The target was a bacterial methylated-DNA--protein-cysteine methyltransferase.

Target sequence: MSEPLSFFTIASPIGTLYALTDSQALFYLGYRSDDARHYASRHSLTVKSTESPLTAPLRQELSAYFAGRLRRFTLPLQLLGTPFQLSVWQALSTIPYGRTASYKDIALAVKNPQASRAVGGANHHNPISIIIPCHRVICADGKMGGYGGGLARKEYLLSLEHRLGSS

Starting minibinder sequence: MKKYNLYVSIRKYFDEEKNKLMGKFILPINISKKEAKEFVKEAKSKGYKAFIKGDKIYFEGDINKILKDLQ

Backbone model:
Amino acid sequence: MSEPLSFFTIASPIGTLYALTDSQALFYLGYRSDDARHYASRHSLTVKSTESPLTAPLRQELSAYFAGRLRRFTLPLQLLGTPFQLSVWQALSTIPYGRTASYKDIALAVKNPQASRAVGGANHHNPISIIIPCHRVICADGKMGGYGGGLARKEYLLSLEHRLGSS
Amino acid sequence: MKKYNLYVSIRKYFDEEKNKLMGKFILPINISKKEAKEFVKEAKSKGYKAFIKGDKIYFEGDINKILKDLQ
Repeated sequence: MSEPLSFFTIASPIGTLYALTDSQALFYLGYRSDDARHYASRHSLTVKSTESPLTAPLRQELSAYFAGRLRRFTLPLQLLGTPFQLSVWQALSTIPYGRTASYKDIALAVKNPQASRAVGGANHHNPISIIIPCHRVICADGKMGGYGGGLARKEYLLSLEHRLGSS
Repeated sequence: MKKYNLYVSIRKYFDEEKNKLMGKFILPINISKKEAKEFVKEAKSKGYKAFIKGDKIYFEGDINKILKDLQ
């Protein structure tokens, strides 16, 4: 019964971004076309369009984000996951722009202090890169940890937010 | 709430009039109808807008409170 999705791309300083939306909410934002297709297939989501009323506002917010003019995204999100994944993604969303948290910090925030590795798994399955800020999670010792879009992108995002967040 | 093996669809948005981050949740009913009715009754007692339509449970409220209650 789900509304068919729109699939489109957005240029960015860290490469092409691939988006899935319906008419009202963003479902997916990632770095590879194949990963977007896999997401739609895994969740039995039909894609029938390349046009969306969300294309312009999403492009505008991402452009402002990369220009340092936007600290908080406002688009509605449609998230699919287990209660644990959803709790992790919500906890990630509370990490302020220009700040970081450890995997242990997130495990504590979801009231499962022994779940740091499971938090890493939920980070890896983040469906909406940048907007759900899994790039803001690093190891307690300051090391970067992993990132689904690759460490170069993670470093870019953190450096952008740190330079502009300190001003 | 009783733990079920749930896979959840959430539409997350900010409600400017309420000044709250909200979620509209859709849960497929993979439990008995009796258990689904008890789920909805409990959700209403916690202040959520909740109902059953077809084979799904719908409920809406403050996203942080809902996620805490689902754990």

All structures and outcomes described here were predicted by computer, not measured in an assay.

## Candidate 1: Y7E

The binder's Tyr7, in a loop leading into its first strand, hydrogen-bonded to target His43 and lay against His43, Leu80 and Gly81. The Y7E variant was predicted to gain affinity and became the best design so far. Glu7 kept the hydrogen bond and the contacts with Leu80 and Gly81, giving up only the packing against His43. A carboxylate may suit this histidine better than a phenol does.

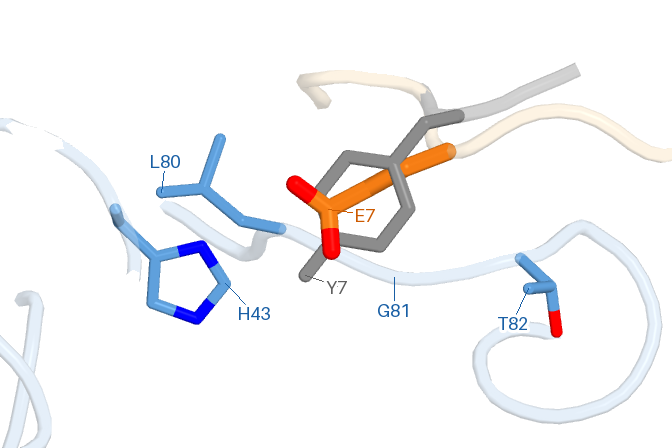
Y7E near target His43, Leu80 and Gly81, with the old side chain in gray, the new one in orange and target residues in blue. Throughout, dashed lines are the polar contacts of just the one model drawn; only those that persist from model to model count as bonds in the text.

## Candidate 2: E7D

E7D removed one methylene from the glutamate that reached target His43, Leu80 and Gly81. With this change, the binder was predicted to hold the target more loosely, so Glu7 stayed. Asp7 only grazed target Gly81 and Thr82 and made no bond to His43. Since the charge was unchanged, the shorter reach was the likely cause.

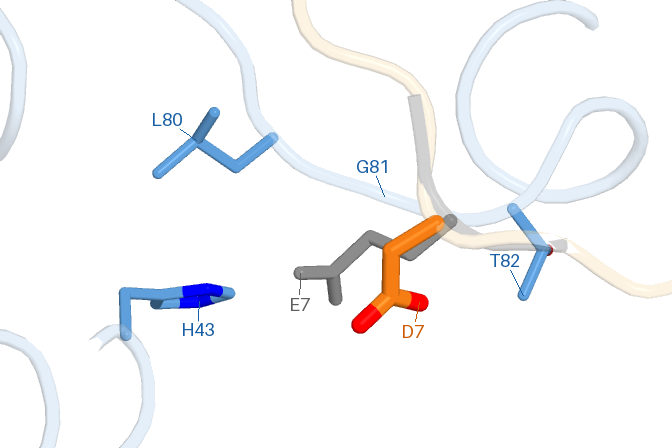
E7D beside target His43, Leu80, Gly81 and Thr82.

## Candidate 3: E7Y/R11N

This candidate returned Glu7, the partner of target His43, to tyrosine and replaced Arg11 with asparagine. From the binder's first strand, Arg11 had formed a salt bridge with target Asp22, hydrogen-bonded to Gln24 and Gln78, and rested against Ala25 and Gln78. Once E7Y/R11N was introduced, the predicted interaction weakened sharply, and the pair was dropped. The binder could not be placed reliably, leaving no new contacts to interpret. Tyrosine had already ranked below glutamate, and losing arginine probably added to the cost.

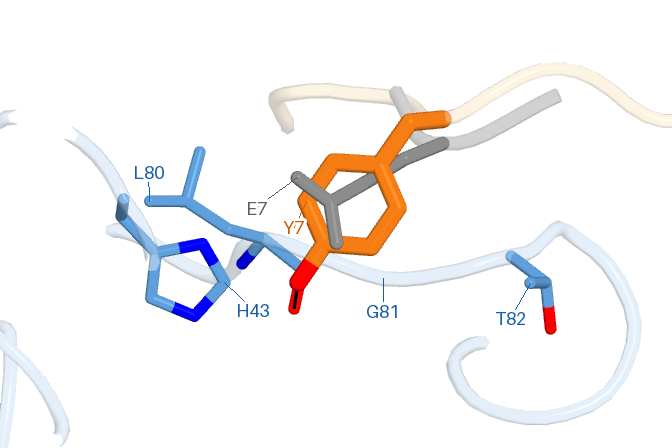
The E7Y change, with target His43, Leu80, Gly81 and Thr82.

## Candidate 4: K12L

The binder's Lys12, also in the first strand, lay against target Leu77, paired with its backbone, and hydrogen-bonded to Gln90 and Ser93 on a target helix. When K12L was introduced, the modelled complex was weaker, and lysine was retained. Leu12 preserved the backbone pairing and touched target Leu79, but lost both bonds to the helix. A hydrophobic contact apparently could not replace the work of lysine's polar tip.

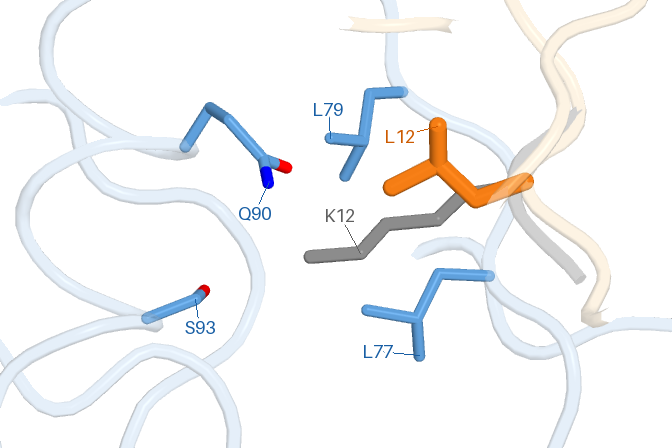
K12L among target Leu77, Leu79, Gln90 and Ser93.

## Candidate 5: I10V

Ile10, midway along the same binder strand, made backbone hydrogen bonds to target Gln78 and Leu79 and nestled against Leu79 and Leu86. The I10V variant was predicted to gain a great deal of affinity and was carried forward alongside Y7E. Val10 kept both bonds and the Leu86 contact. The smaller branched side chain may have let the strand settle more comfortably, although the contacts alone did not explain so large a gain.

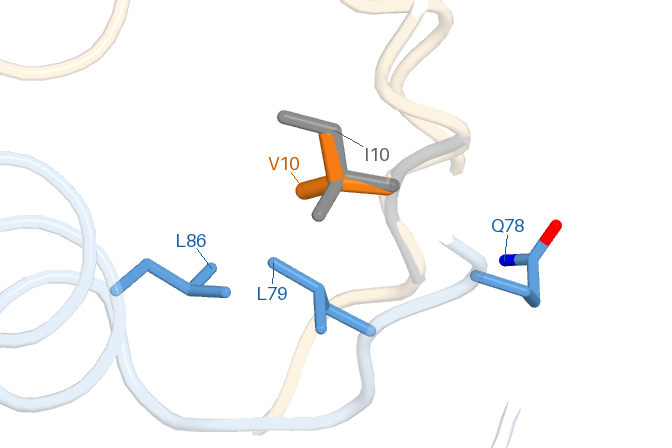
I10V next to target Gln78, Leu79 and Leu86.

## Candidate 6: N64P

Asn64, in the binder's second helix, hydrogen-bonded to target Gln90. With N64P, computed binding was looser than for the best design so far, and the change was set aside. Pro64 merely brushed Gln90, while the neighbouring binder residue Ile63 came to rest against it. The lost bond may have mattered, but proline also lacks a backbone amide hydrogen and could have disturbed the helix.

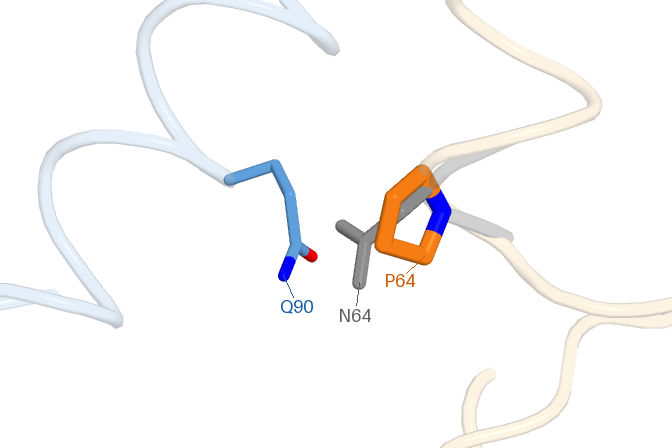
N64P beside target Gln90.

## Candidate 7: K12F

K12F put an aromatic ring in place of the lysine that linked the binder to target Leu77, Gln90 and Ser93. Once it was introduced, the modelled interaction weakened greatly, so Lys12 again remained. Phe12 touched target Leu79 and binder Gln71 gained a contact with target Pro83, but the bonds to Gln90 and Ser93 vanished, as did the backbone pairing with Leu77. Leucine had preserved that pairing, which suggests that the bulkier ring also displaced the strand.

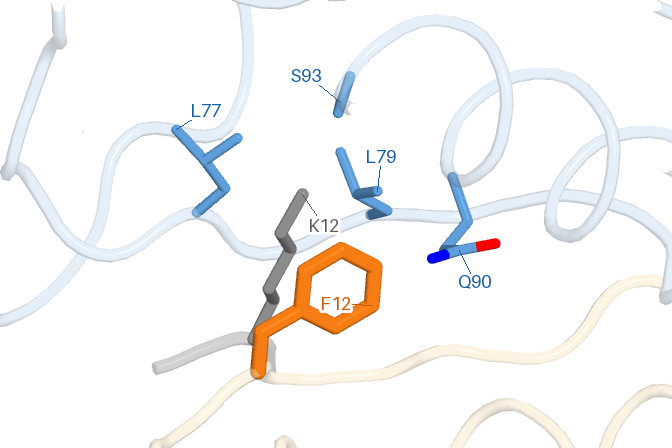
K12F among target Leu77, Leu79, Gln90 and Ser93.

## Candidate 8: I63F

Ile63, in the binder's second helix, made only glancing contact with target Gln90. When I63F was introduced, the predicted complex was tighter, and the change joined Y7E and I10V. Phe63 lay against Gln90, binder Tyr13 met target Pro76, and binder Leu67 shifted from Gln90 to target Pro83 and Ser87. Meanwhile, binder Asn64 lost its bond to Gln90, and Lys12 its packing against target Leu77. Broader packing along the target helix seemed to outweigh those losses.

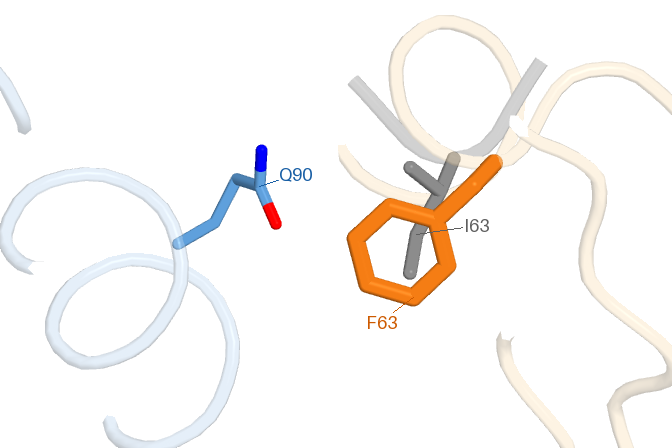
I63F beside target Gln90.

## Candidate 9: L6S/R11S

Serines replaced two binder residues: Leu6, which skimmed target Gly81, Thr82 and Pro83 from a loop, and Arg11, which engaged target Asp22, Gln24, Ala25 and Gln78. The L6S/R11S variant was predicted to lose affinity and was not kept. Ser6 skimmed the same residues as before, whereas Ser11 lost the salt bridge and hydrogen bonds and scarcely reached target Leu77 and Gln78. Position 11 was the likelier source of the loss, though neither change was tested alone.

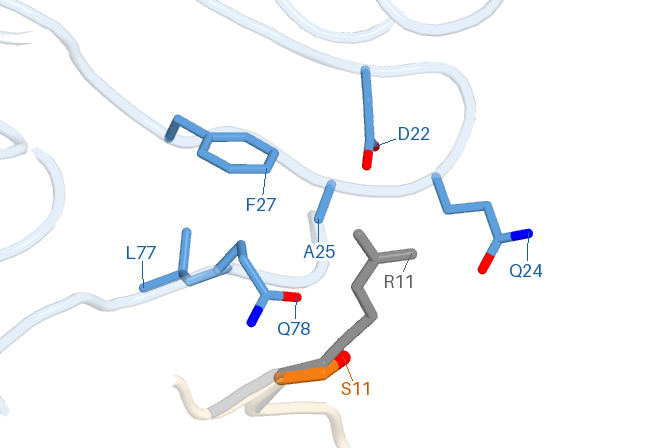
The R11S change, with target Asp22, Gln24, Ala25 and Gln78.

## Candidate 10: V10A/L67F

In the best design so far, Val10 sat against target Leu79 and Leu86, and Leu67, in the binder's second helix, covered target Pro83, Leu86 and Ser87. With V10A/L67F, the binder was expected to bind far more loosely, and both changes were discarded. Ala10 still touched Leu86 but lost its packing with Leu79 and its backbone bond to target Gln78. Phe67 traded Pro83 for target Gln90. Binder Leu70 and Gln71 also left Pro83, and Gln71 lost its bond to Ser87, although binder Val8 and Lys12 gained some packing. An underfilled position 10, a crowded position 67, or both could have been responsible.

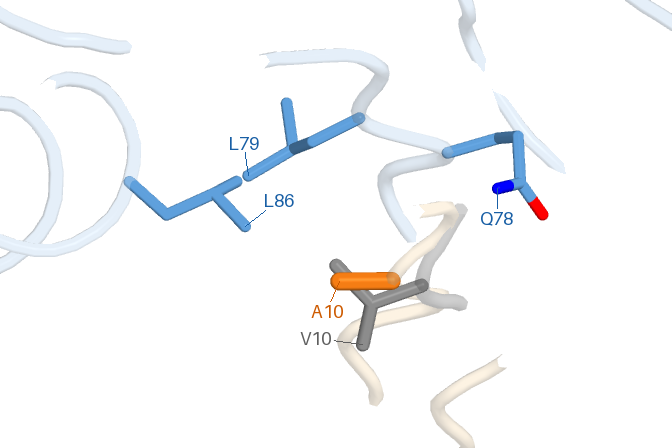
The V10A change, with target Gln78, Leu79 and Leu86.

## Candidate 11: R11E

R11E reversed the charge of the binder arginine that paired with target Asp22 and hydrogen-bonded to Gln24 and Gln78. Once it was introduced, the computed interaction weakened, and Arg11 was kept. Glu11 made only faint contacts with target Gln24, Ala25 and the stretch from Pro76 to Gln78. A carboxylate cannot donate hydrogen bonds as arginine does, and it was probably unwelcome near Asp22.

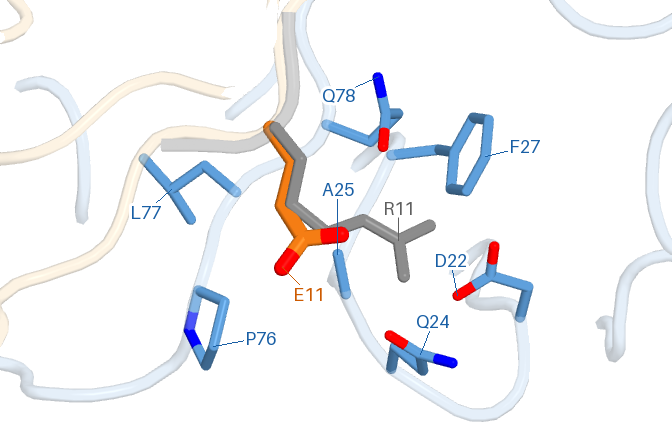
R11E near target Asp22, Gln24, Ala25 and Gln78.

## Candidate 12: V10N

V10N placed a polar amide where the binder's valine met target Leu79 and Leu86. When it was introduced, the predicted complex was much weaker, so valine stayed. Asn10 held both backbone bonds, to target Gln78 and Leu79, but no longer packed against either leucine. This suggested that backbone pairing was not enough here without a nonpolar side chain to cover the hydrophobic patch.

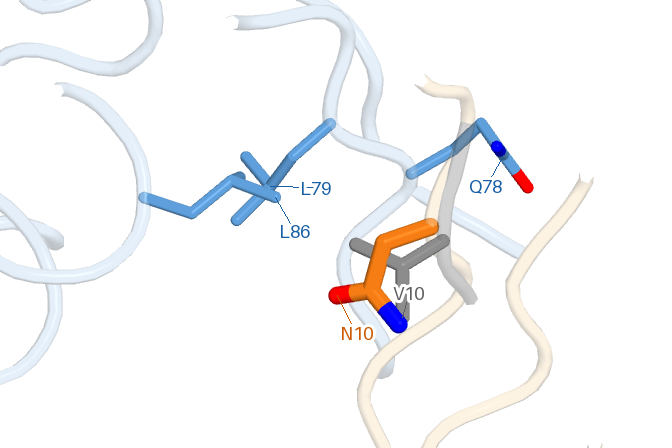
V10N next to target Gln78, Leu79 and Leu86.

## Candidate 13: I31E/F59I

Ile31 lay in a binder loop and Phe59 in its fourth strand, and neither touched the target consistently. The I31E/F59I variant was predicted to gain affinity and became the best design so far. Glu31 and Ile59 made no lasting contact either, so the interface offered no explanation. An effect on the binder's fold or overall charge was possible, and neither change could be credited separately.

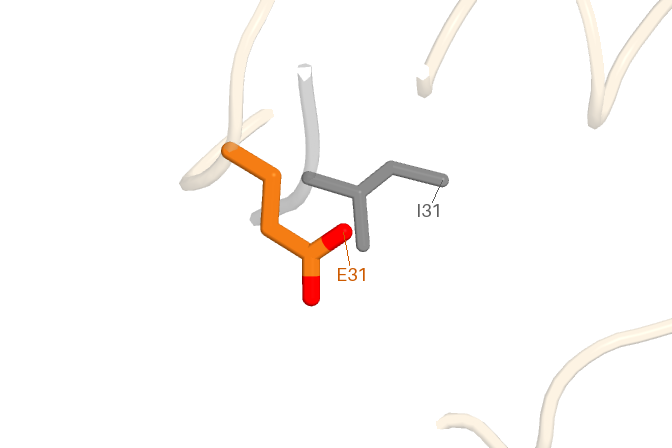
The I31E change, with no target residue near enough to be drawn.

## Candidate 14: E16Y

Glu16, in a loop after the binder's first strand, had no stable contact with the target. With E16Y, the binder was predicted to bind about as well as the best design so far, and the change was not adopted. Tyr16 just grazed target Thr74, probably too lightly to matter.

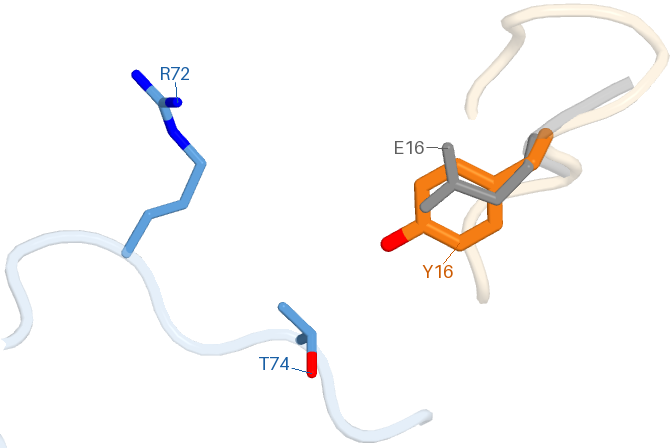
E16Y near target Arg72 and Thr74.

## Candidate 15: K12R

At this stage, binder Lys12 paired with the backbone of target Leu77 and hydrogen-bonded to Gln90. Once K12R was introduced, the modelled interaction persisted essentially unaltered, and lysine was left in place. Arg12 made the same bonds, suggesting that either long, positively charged hydrogen-bond donor could serve.

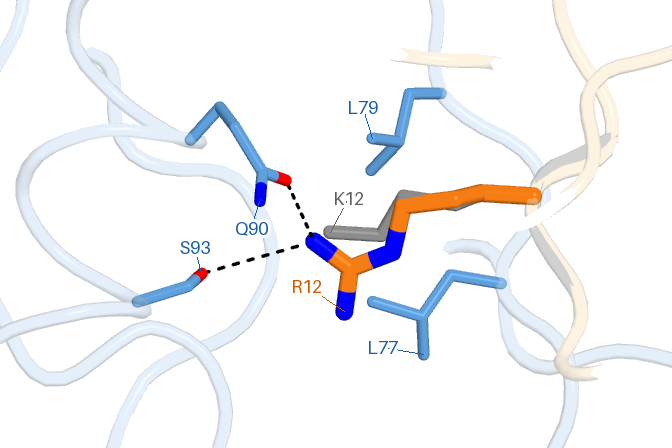
K12R among target Leu77, Leu79, Gln90 and Ser93.

## Candidate 16: Y4F/K12E

This pair removed the hydroxyl from Tyr4, a binder loop residue that brushed target Pro83, and reversed the charge of Lys12, the partner of target Leu77 and Gln90. When Y4F/K12E was introduced, the computed complex was weaker, and neither change was retained. Phe4 still brushed Pro83. Glu12 kept the backbone pairing and leaned on Leu77 but lost the Gln90 bond, while binder Tyr13 came away from target Pro76. The other position 12 variants made K12E the more plausible cause, although it was not isolated.

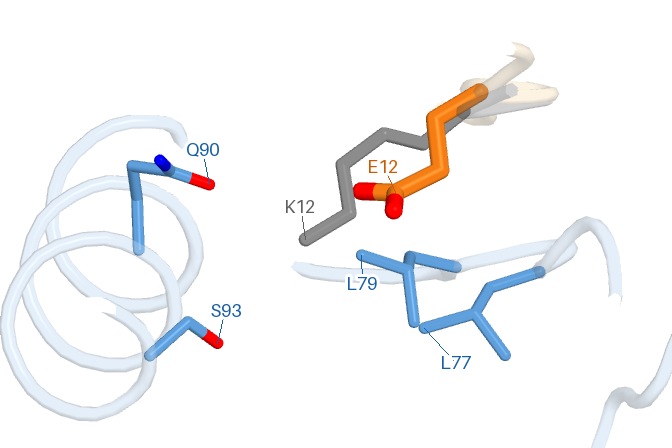
The K12E change, with target Leu77, Leu79, Gln90 and Ser93.

## What the predictions favored

The best design overall was candidate 13, which carried Y7E/I10V/I31E/F59I/I63F and was predicted to bind far more tightly than the starting design.

Its sequence: MKKYNLEVSVRKYFDEEKNKLMGKFILPINESKKEAKEFVKEAKSKGYKAFIKGDKIYIEGDFNKILKDLQ

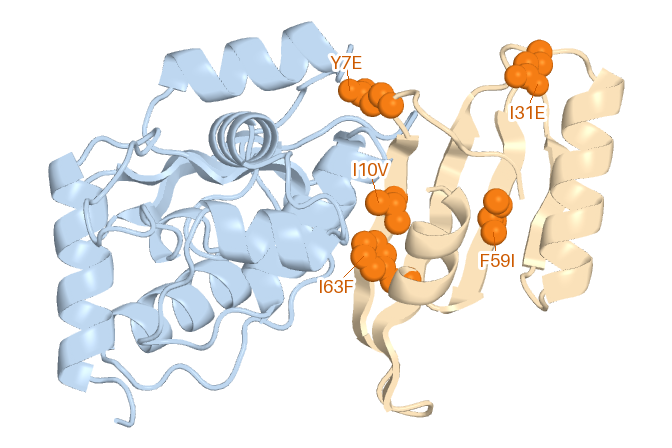
The whole final complex, with the target in pale blue, the binder in pale orange and side chains that differ from the start as orange spheres.

The predictions favored a binder strand whose backbone, at Val8, Val10 and Lys12, paired with target Gly81, Leu79 and Leu77. Along this stretch, they preferred glutamate at position 7 to reach target His43, compact nonpolar valine at 10 against Leu79 and Leu86, arginine at 11 for Asp22, Gln24 and Gln78, and lysine or arginine at 12 for Gln90. Binder Ser9 and Tyr13, never varied, added contacts with target Gln78 and Pro76.

The binder's second helix supplied the rest of the interface. Aromatic Phe63 was favored against target Gln90, while binder Leu67, Leu70 and Gln71 together covered target Pro83, Leu86 and Ser87.

The predictions argued against shortening the acid at binder position 7, placing asparagine or the larger isoleucine at 10, reversing the charge at 11, making 12 hydrophobic, or putting proline at 64. Shrinking position 10 to alanine while enlarging 67 to phenylalanine was also strongly disfavored.